The starting design is an antibody Fv set against a DUF2789 domain-containing protein from an unclassified Pseudomonas.

Target: MDAPIHPFSEIFQQLGLNDDPVEIDRWLTTHGPLDNDVKLVDAPFWTDAQRAFLKENYIADSDWIVMIDQLNVALHEHKD

Starting design: VH: EVKLLESGPGLVAPSESLSITCTISGFSHKNYVISWIRQPPGKGLEWLGVITSKGYKLFNSLFKSRLSITRDNSKSQVFLEMDSLQTDDTAMYYCAKQRSYFSLQYWGQGTSVTVSS VL: EIVMTQSPKFMSTSIGDRVNITCKATQNIKGVLTWYQQKPGQSPQALIFLASKRDTGVPARFTGSGSGTDFTLTINNVKSEDLADYFCLQLYGIEYTFGSGTKLEIK

Residues are numbered sequentially along each chain, not by an antibody scheme. Every structure here is a prediction, and every outcome is computed from those structures rather than measured.

Heavy-chain CDR-H2 gathers around the target helix carrying V66 and D69, while CDR-H1 rests on V73. CDR-H3 reaches target F8, I24 and D25, and the light chain covers I5, P7, P21 and D25.

The first design makes one swap, heavy-chain Y101→L, and is predicted to perform better against the target than the start. In CDR-H3, the tyrosine lies against target F8 and I24. Leucine gives up I24 but keeps F8 and adds L28, Q70 and A74, while heavy-chain F102 picks up P21. A compact, nonpolar side chain seems to suit this mostly hydrophobic space between helices. This becomes the running best.

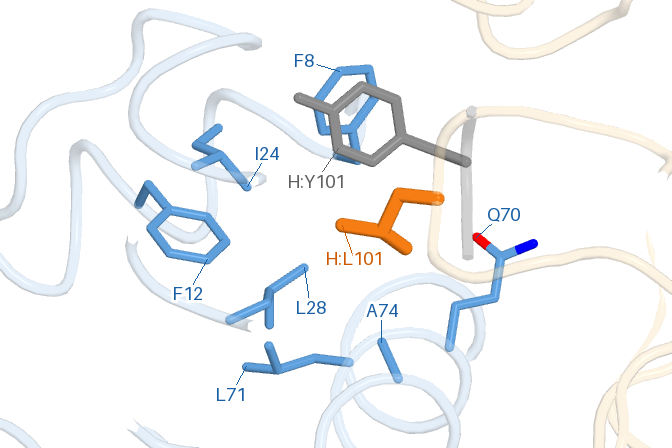
Heavy-chain Y101→L, with the old side chain gray, the new one orange, and target residues including F8, I24, L28, Q70 and A74 blue. Each close-up shows one of several predicted models, with close polar atoms joined by dashes; the description keeps to bonds found in a majority of the models.

With heavy-chain V33→F + light-chain L50→F + light-chain Y96→L, the binder is expected to bind much less tightly. Heavy-chain F33 spreads from target V73 onto D69 and Q70, light-chain F50 touches P21 and D25, and L96 drops a faint contact with Q70. Meanwhile heavy-chain Y56 loses D69 and F102 loses D25, so the added rings may be displacing their neighbors.

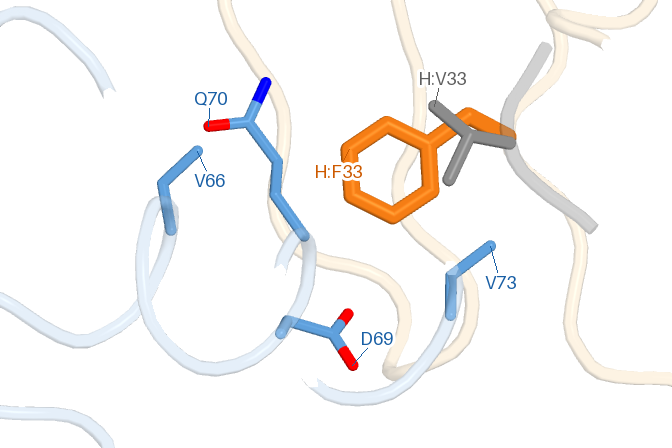
Heavy-chain V33→F beside target V66, D69, Q70 and V73.

The predicted effect of heavy-chain Y56→W + heavy-chain R99→F + light-chain Y96→V is detrimental. Heavy-chain Y56 spans target A60, I65, V66 and D69, but tryptophan holds only the first two, and T52 also slips off V66. Heavy-chain F99 meets the charged E77 and K79, unpromising partners for a nonpolar ring, and light-chain V96 makes no lasting contact.

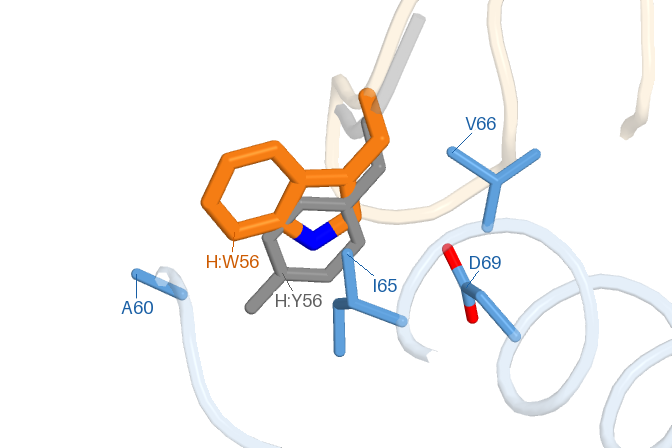
Heavy-chain Y56→W with target A60, I65, V66 and D69.

The heavy-chain V33→L + heavy-chain S100→L + light-chain K53→M variant is predicted to perform worse than the running best. Heavy-chain L33 adds target Q70, but two polar links go. Heavy-chain S100's backbone hydrogen bond to E77 becomes simple packing, and methionine cannot keep light-chain K53's salt bridge to D25. Hydrophobic groups are probably a poor exchange beside these acids.

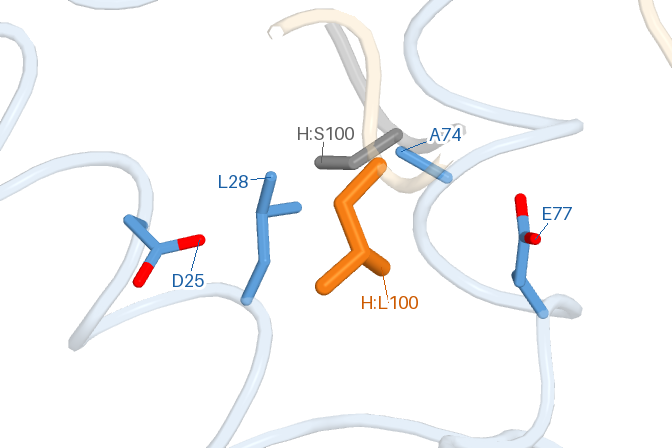
Heavy-chain S100→L near target D25, L28, A74 and E77.

With heavy-chain Y56→M + heavy-chain L58→W + light-chain K30→M, binding is expected to be far weaker. Heavy-chain M56 keeps target I65 and V66 but loses A60 and D69, and W58 trades I5 for A3 and P4. Light-chain M30 still touches P21. Contact shifts toward the target's possibly mobile N-terminus, which may not repay a looser hold on the helix.

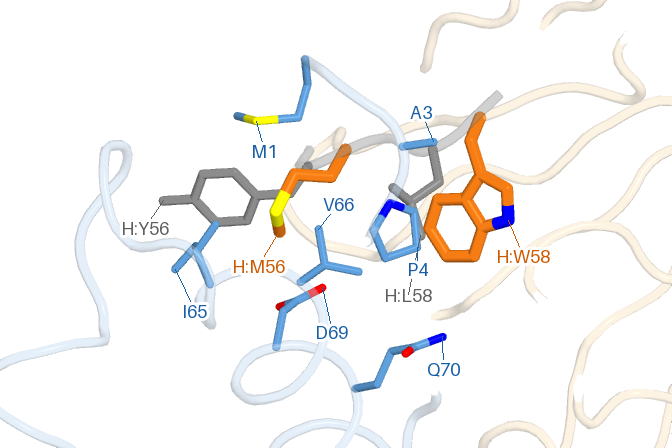
Heavy-chain Y56→M + L58→W with target M1, A3, P4, I65, V66 and D69.

Heavy-chain V33→R + heavy-chain K54→R + light-chain Y92→N has a strongly detrimental predicted effect. Arginine might seem a natural partner for target D69, yet neither new one forms a salt bridge. Heavy-chain R33 lies against Q70 and V73, R54 lacks the lysine's backbone hydrogen bond to D69, and Y56 loses A60 and D69. Light-chain N92 only grazes P7.

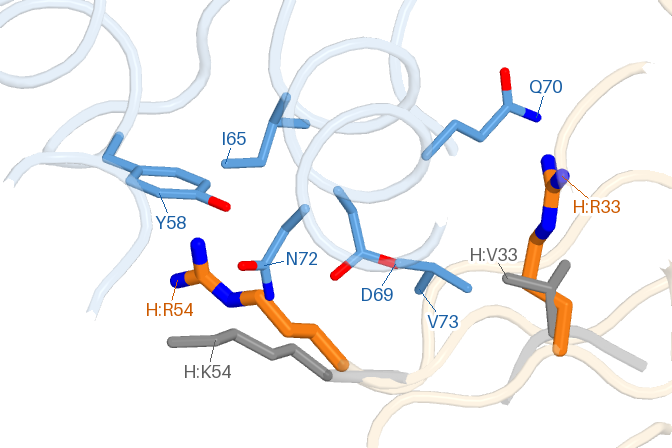
Heavy-chain K54→R + V33→R around target Y58, D69, Q70 and V73.

Against the target, the heavy-chain Y56→W + heavy-chain F102→W + light-chain V32→L variant is predicted to fare far worse than the running best. Heavy-chain W56 again lets go of target V66 and D69. W102 gains a hydrogen bond to D25 but loses F8, while light-chain L32 stays on P21. The larger side chains apparently fit less well.

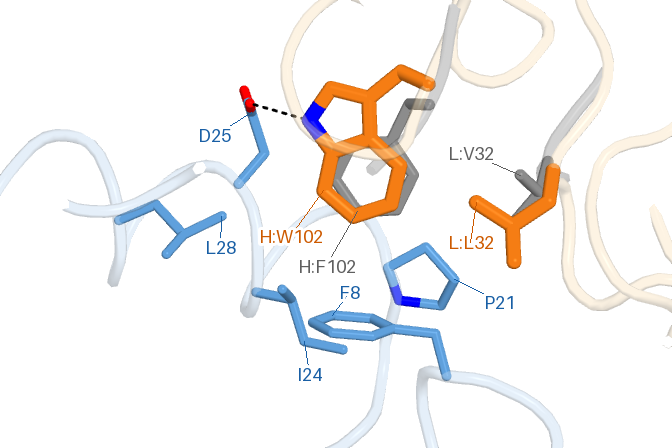
Heavy-chain F102→W + light-chain V32→L with target F8, P21, I24 and D25.

With heavy-chain V50→N + T52→K + K54→H, the binder is expected to bind much less tightly. Heavy-chain T52 touches target V66 and hydrogen-bonds to D69, whereas lysine does neither and lies on Q70. H54 hydrogen-bonds to D69 but leaves Y58, and N50 has no stable partner. Short, well-placed donors seem to serve D69 better than a long, charged side chain.

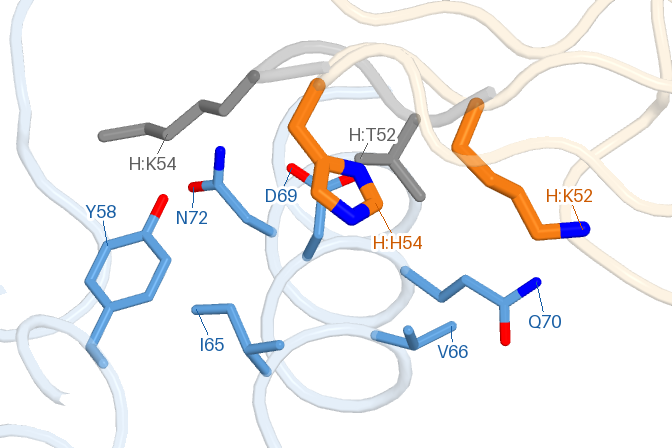
Heavy-chain K54→H + T52→K beside target Y58, V66, D69 and Q70.

The computed effect of heavy-chain N31→L + heavy-chain S53→A + light-chain V32→A is favorable. Heavy-chain L31 extends from target V73 to H76, plausibly covering more of the helix surface. A53 keeps the hydrogen bond to D69, which comes from the backbone and needs no hydroxyl. Light-chain A32 still meets P21, now joined by Y92. No swap can be credited alone, and all three enter the running best.

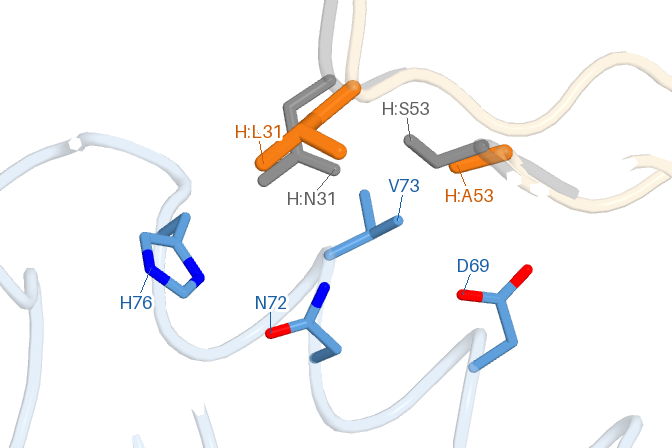
Heavy-chain N31→L + S53→A with target D69, N72, V73 and H76.

The heavy-chain V33→P + S100→D + F102→L variant is predicted to perform far worse than the running best. Heavy-chain D100 loses the backbone hydrogen bond to target E77 and puts a negative charge near D25, where repulsion is likely. L102 keeps P21 but not I24. P33 stays on V73, though nearby L31 loses H76.

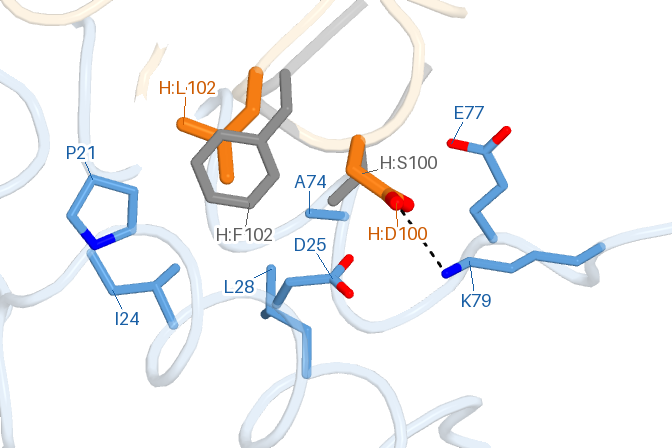
Heavy-chain F102→L + S100→D among target P21, I24, D25 and E77.

With heavy-chain S100→G + heavy-chain Q105→K + light-chain I94→T, the binder is expected to bind more tightly. Heavy-chain G100 keeps the backbone bond to target E77, K105 has no persistent target contact, and light-chain T94 touches I5 and P7 as isoleucine does. Elsewhere, heavy-chain T52 gains Q70 and light-chain Y92 gains S9. The swapped residues' own contacts do not explain the gain, but all three are carried forward in the running best.

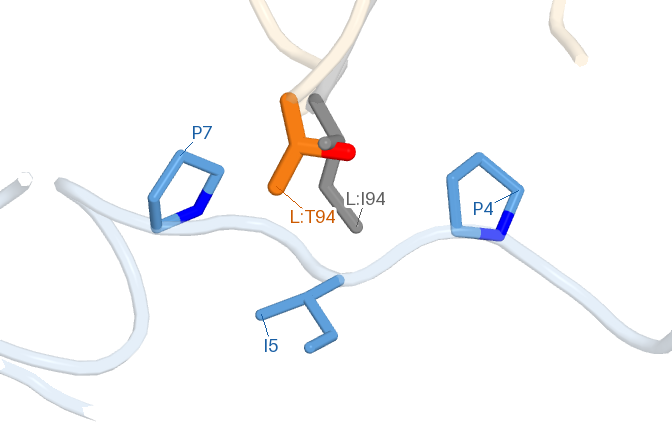
Light-chain I94→T beside target P4, I5 and P7.

The predicted effect of heavy-chain H29→F + V33→A + F102→N is strongly detrimental. Heavy-chain F29 settles against target N36 and H76, but A33 loses Q70 and only brushes V73. N102 exchanges packing on F8, P21 and I24 for a hydrogen bond to D25, probably a poor trade for that nonpolar coverage.

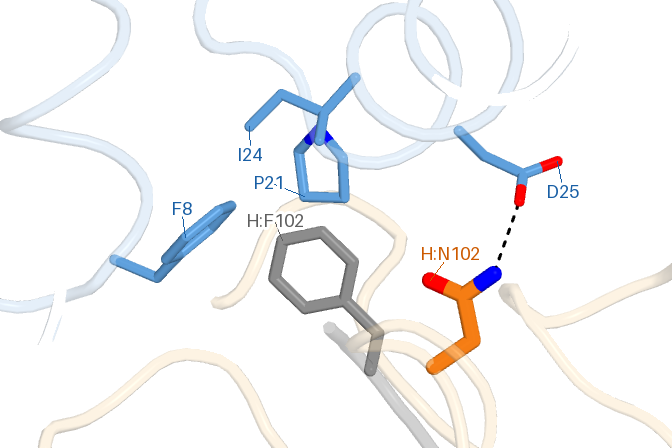
Heavy-chain F102→N with target F8, P21, I24 and D25.

Against the target, the heavy-chain A53→R + heavy-chain L101→W + light-chain Y92→H variant is predicted to do far worse than the running best. Heavy-chain R53 adds a salt bridge to target D69 and a hydrogen bond to Y58, yet K54 loses Y58 and Y56 loses V66. W101 abandons L28 and A74 for M67 and L71, and light-chain H92 loses P21. Attractive new bonds may come at the cost of the surrounding fit.

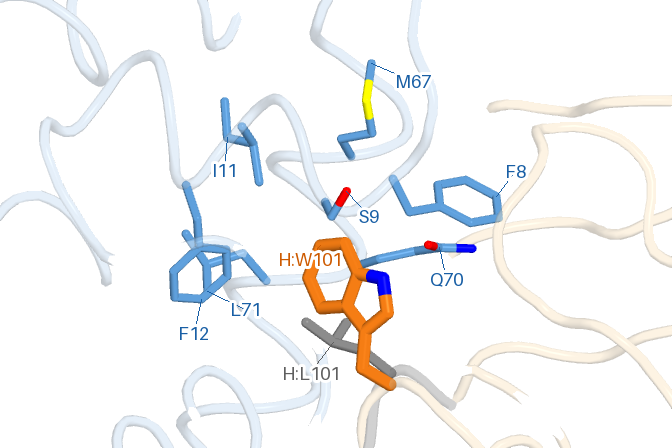
Heavy-chain L101→W among target F8, F12, M67, Q70 and L71.

With heavy-chain A53→L + heavy-chain G55→L + light-chain K30→R, weaker binding is expected. Light-chain R30 reproduces the lysine's salt bridge to target D19 and its contact with P21. Heavy-chain L53 reaches V73 while L31 loses it, and L55 merely skims D69. Replacing glycine could strain the loop, but the contacts leave the cause unclear.

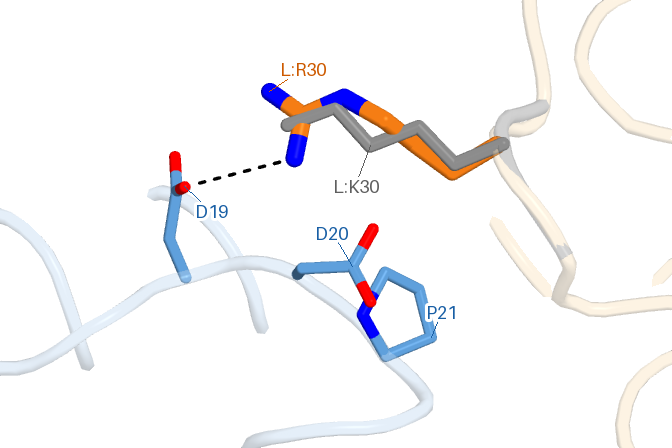
Light-chain K30→R next to target D19, D20 and P21.

The modelled effect of heavy-chain H29→A + K54→F + G100→N is unfavorable. Heavy-chain F54 and N100 preserve their predecessors' contacts, including the backbone bonds to target D69 and E77, and A29 sheds only faint ones. However, heavy-chain V33 and T52 both lose Q70, and T52 loses V66, suggesting an indirect loosening along that helix.

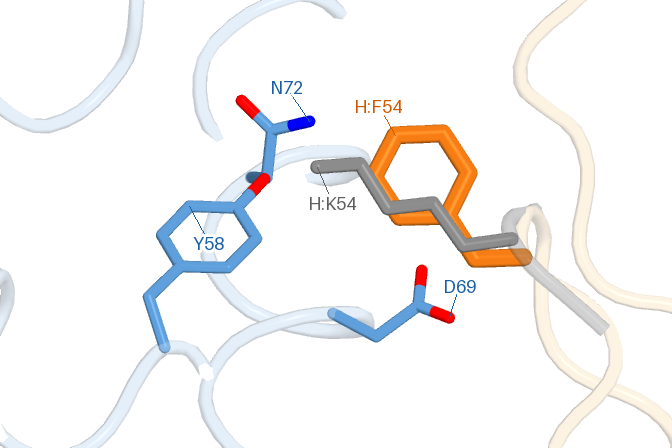
Heavy-chain K54→F with target Y58, D69 and N72.

The heavy-chain A53→Y + heavy-chain F102→W + light-chain A32→W variant is predicted to perform worse than the running best. Heavy-chain Y53 adds target V73, W102 trades F8 for D25 and L28, and light-chain W32 spreads across F8, S9, P21 and I24. But heavy-chain L31 loses V73, V33 loses Q70 and L101 loses L28. The big rings seem to compete for surface already covered.

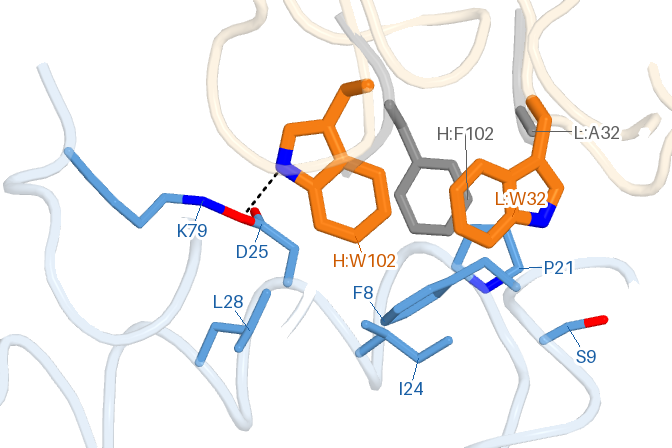
Heavy-chain F102→W + light-chain A32→W with target F8, S9, P21, I24, D25 and L28.

The best design overall carries heavy-chain N31→L + S53→A + S100→G + Y101→L + Q105→K and light-chain V32→A + I94→T. It is predicted to bind far better than the start, with a confidently modelled interface.

Final design: VH: EVKLLESGPGLVAPSESLSITCTISGFSHKLYVISWIRQPPGKGLEWLGVITAKGYKLFNSLFKSRLSITRDNSKSQVFLEMDSLQTDDTAMYYCAKQRGLFSLKYWGQGTSVTVSS VL: EIVMTQSPKFMSTSIGDRVNITCKATQNIKGALTWYQQKPGQSPQALIFLASKRDTGVPARFTGSGSGTDFTLTINNVKSEDLADYFCLQLYGTEYTFGSGTKLEIK

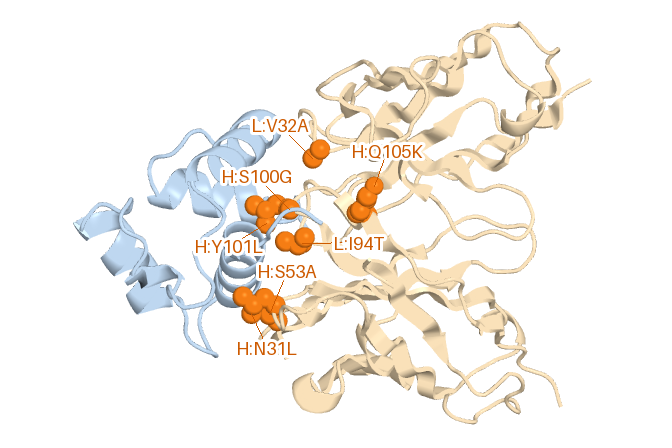
The whole final complex, with the target pale blue, the binder pale orange, and side chains that differ from the start as orange spheres.

For this target, the predictions favor close-fitting nonpolar side chains between and along its helices. Heavy-chain L101, the only swap tested alone, covers target F8, L28, Q70 and A74, while F102 covers F8, P21 and I24. Along the helix from I65 to H76, the favored heavy-chain residues are leucine at 31, valine at 33 and tyrosine at 56.

The target's acids appear to want well-placed partners: heavy-chain T52 and the backbone of 53 and 54 for D69, heavy-chain K97 and the backbone of 100 for E77, and light-chain K30 and K53 for D19 and D25. Small residues are favored at heavy-chain 53 and 100 and light-chain 32, with tyrosine at light-chain 92.

The predictions argue against extra bulk in these snug positions, negative charge near target D25, and new polar bonds bought at the expense of packing. Every design that replaces heavy-chain V33, Y56 or F102 is predicted to lose ground, although other swaps always come with those changes.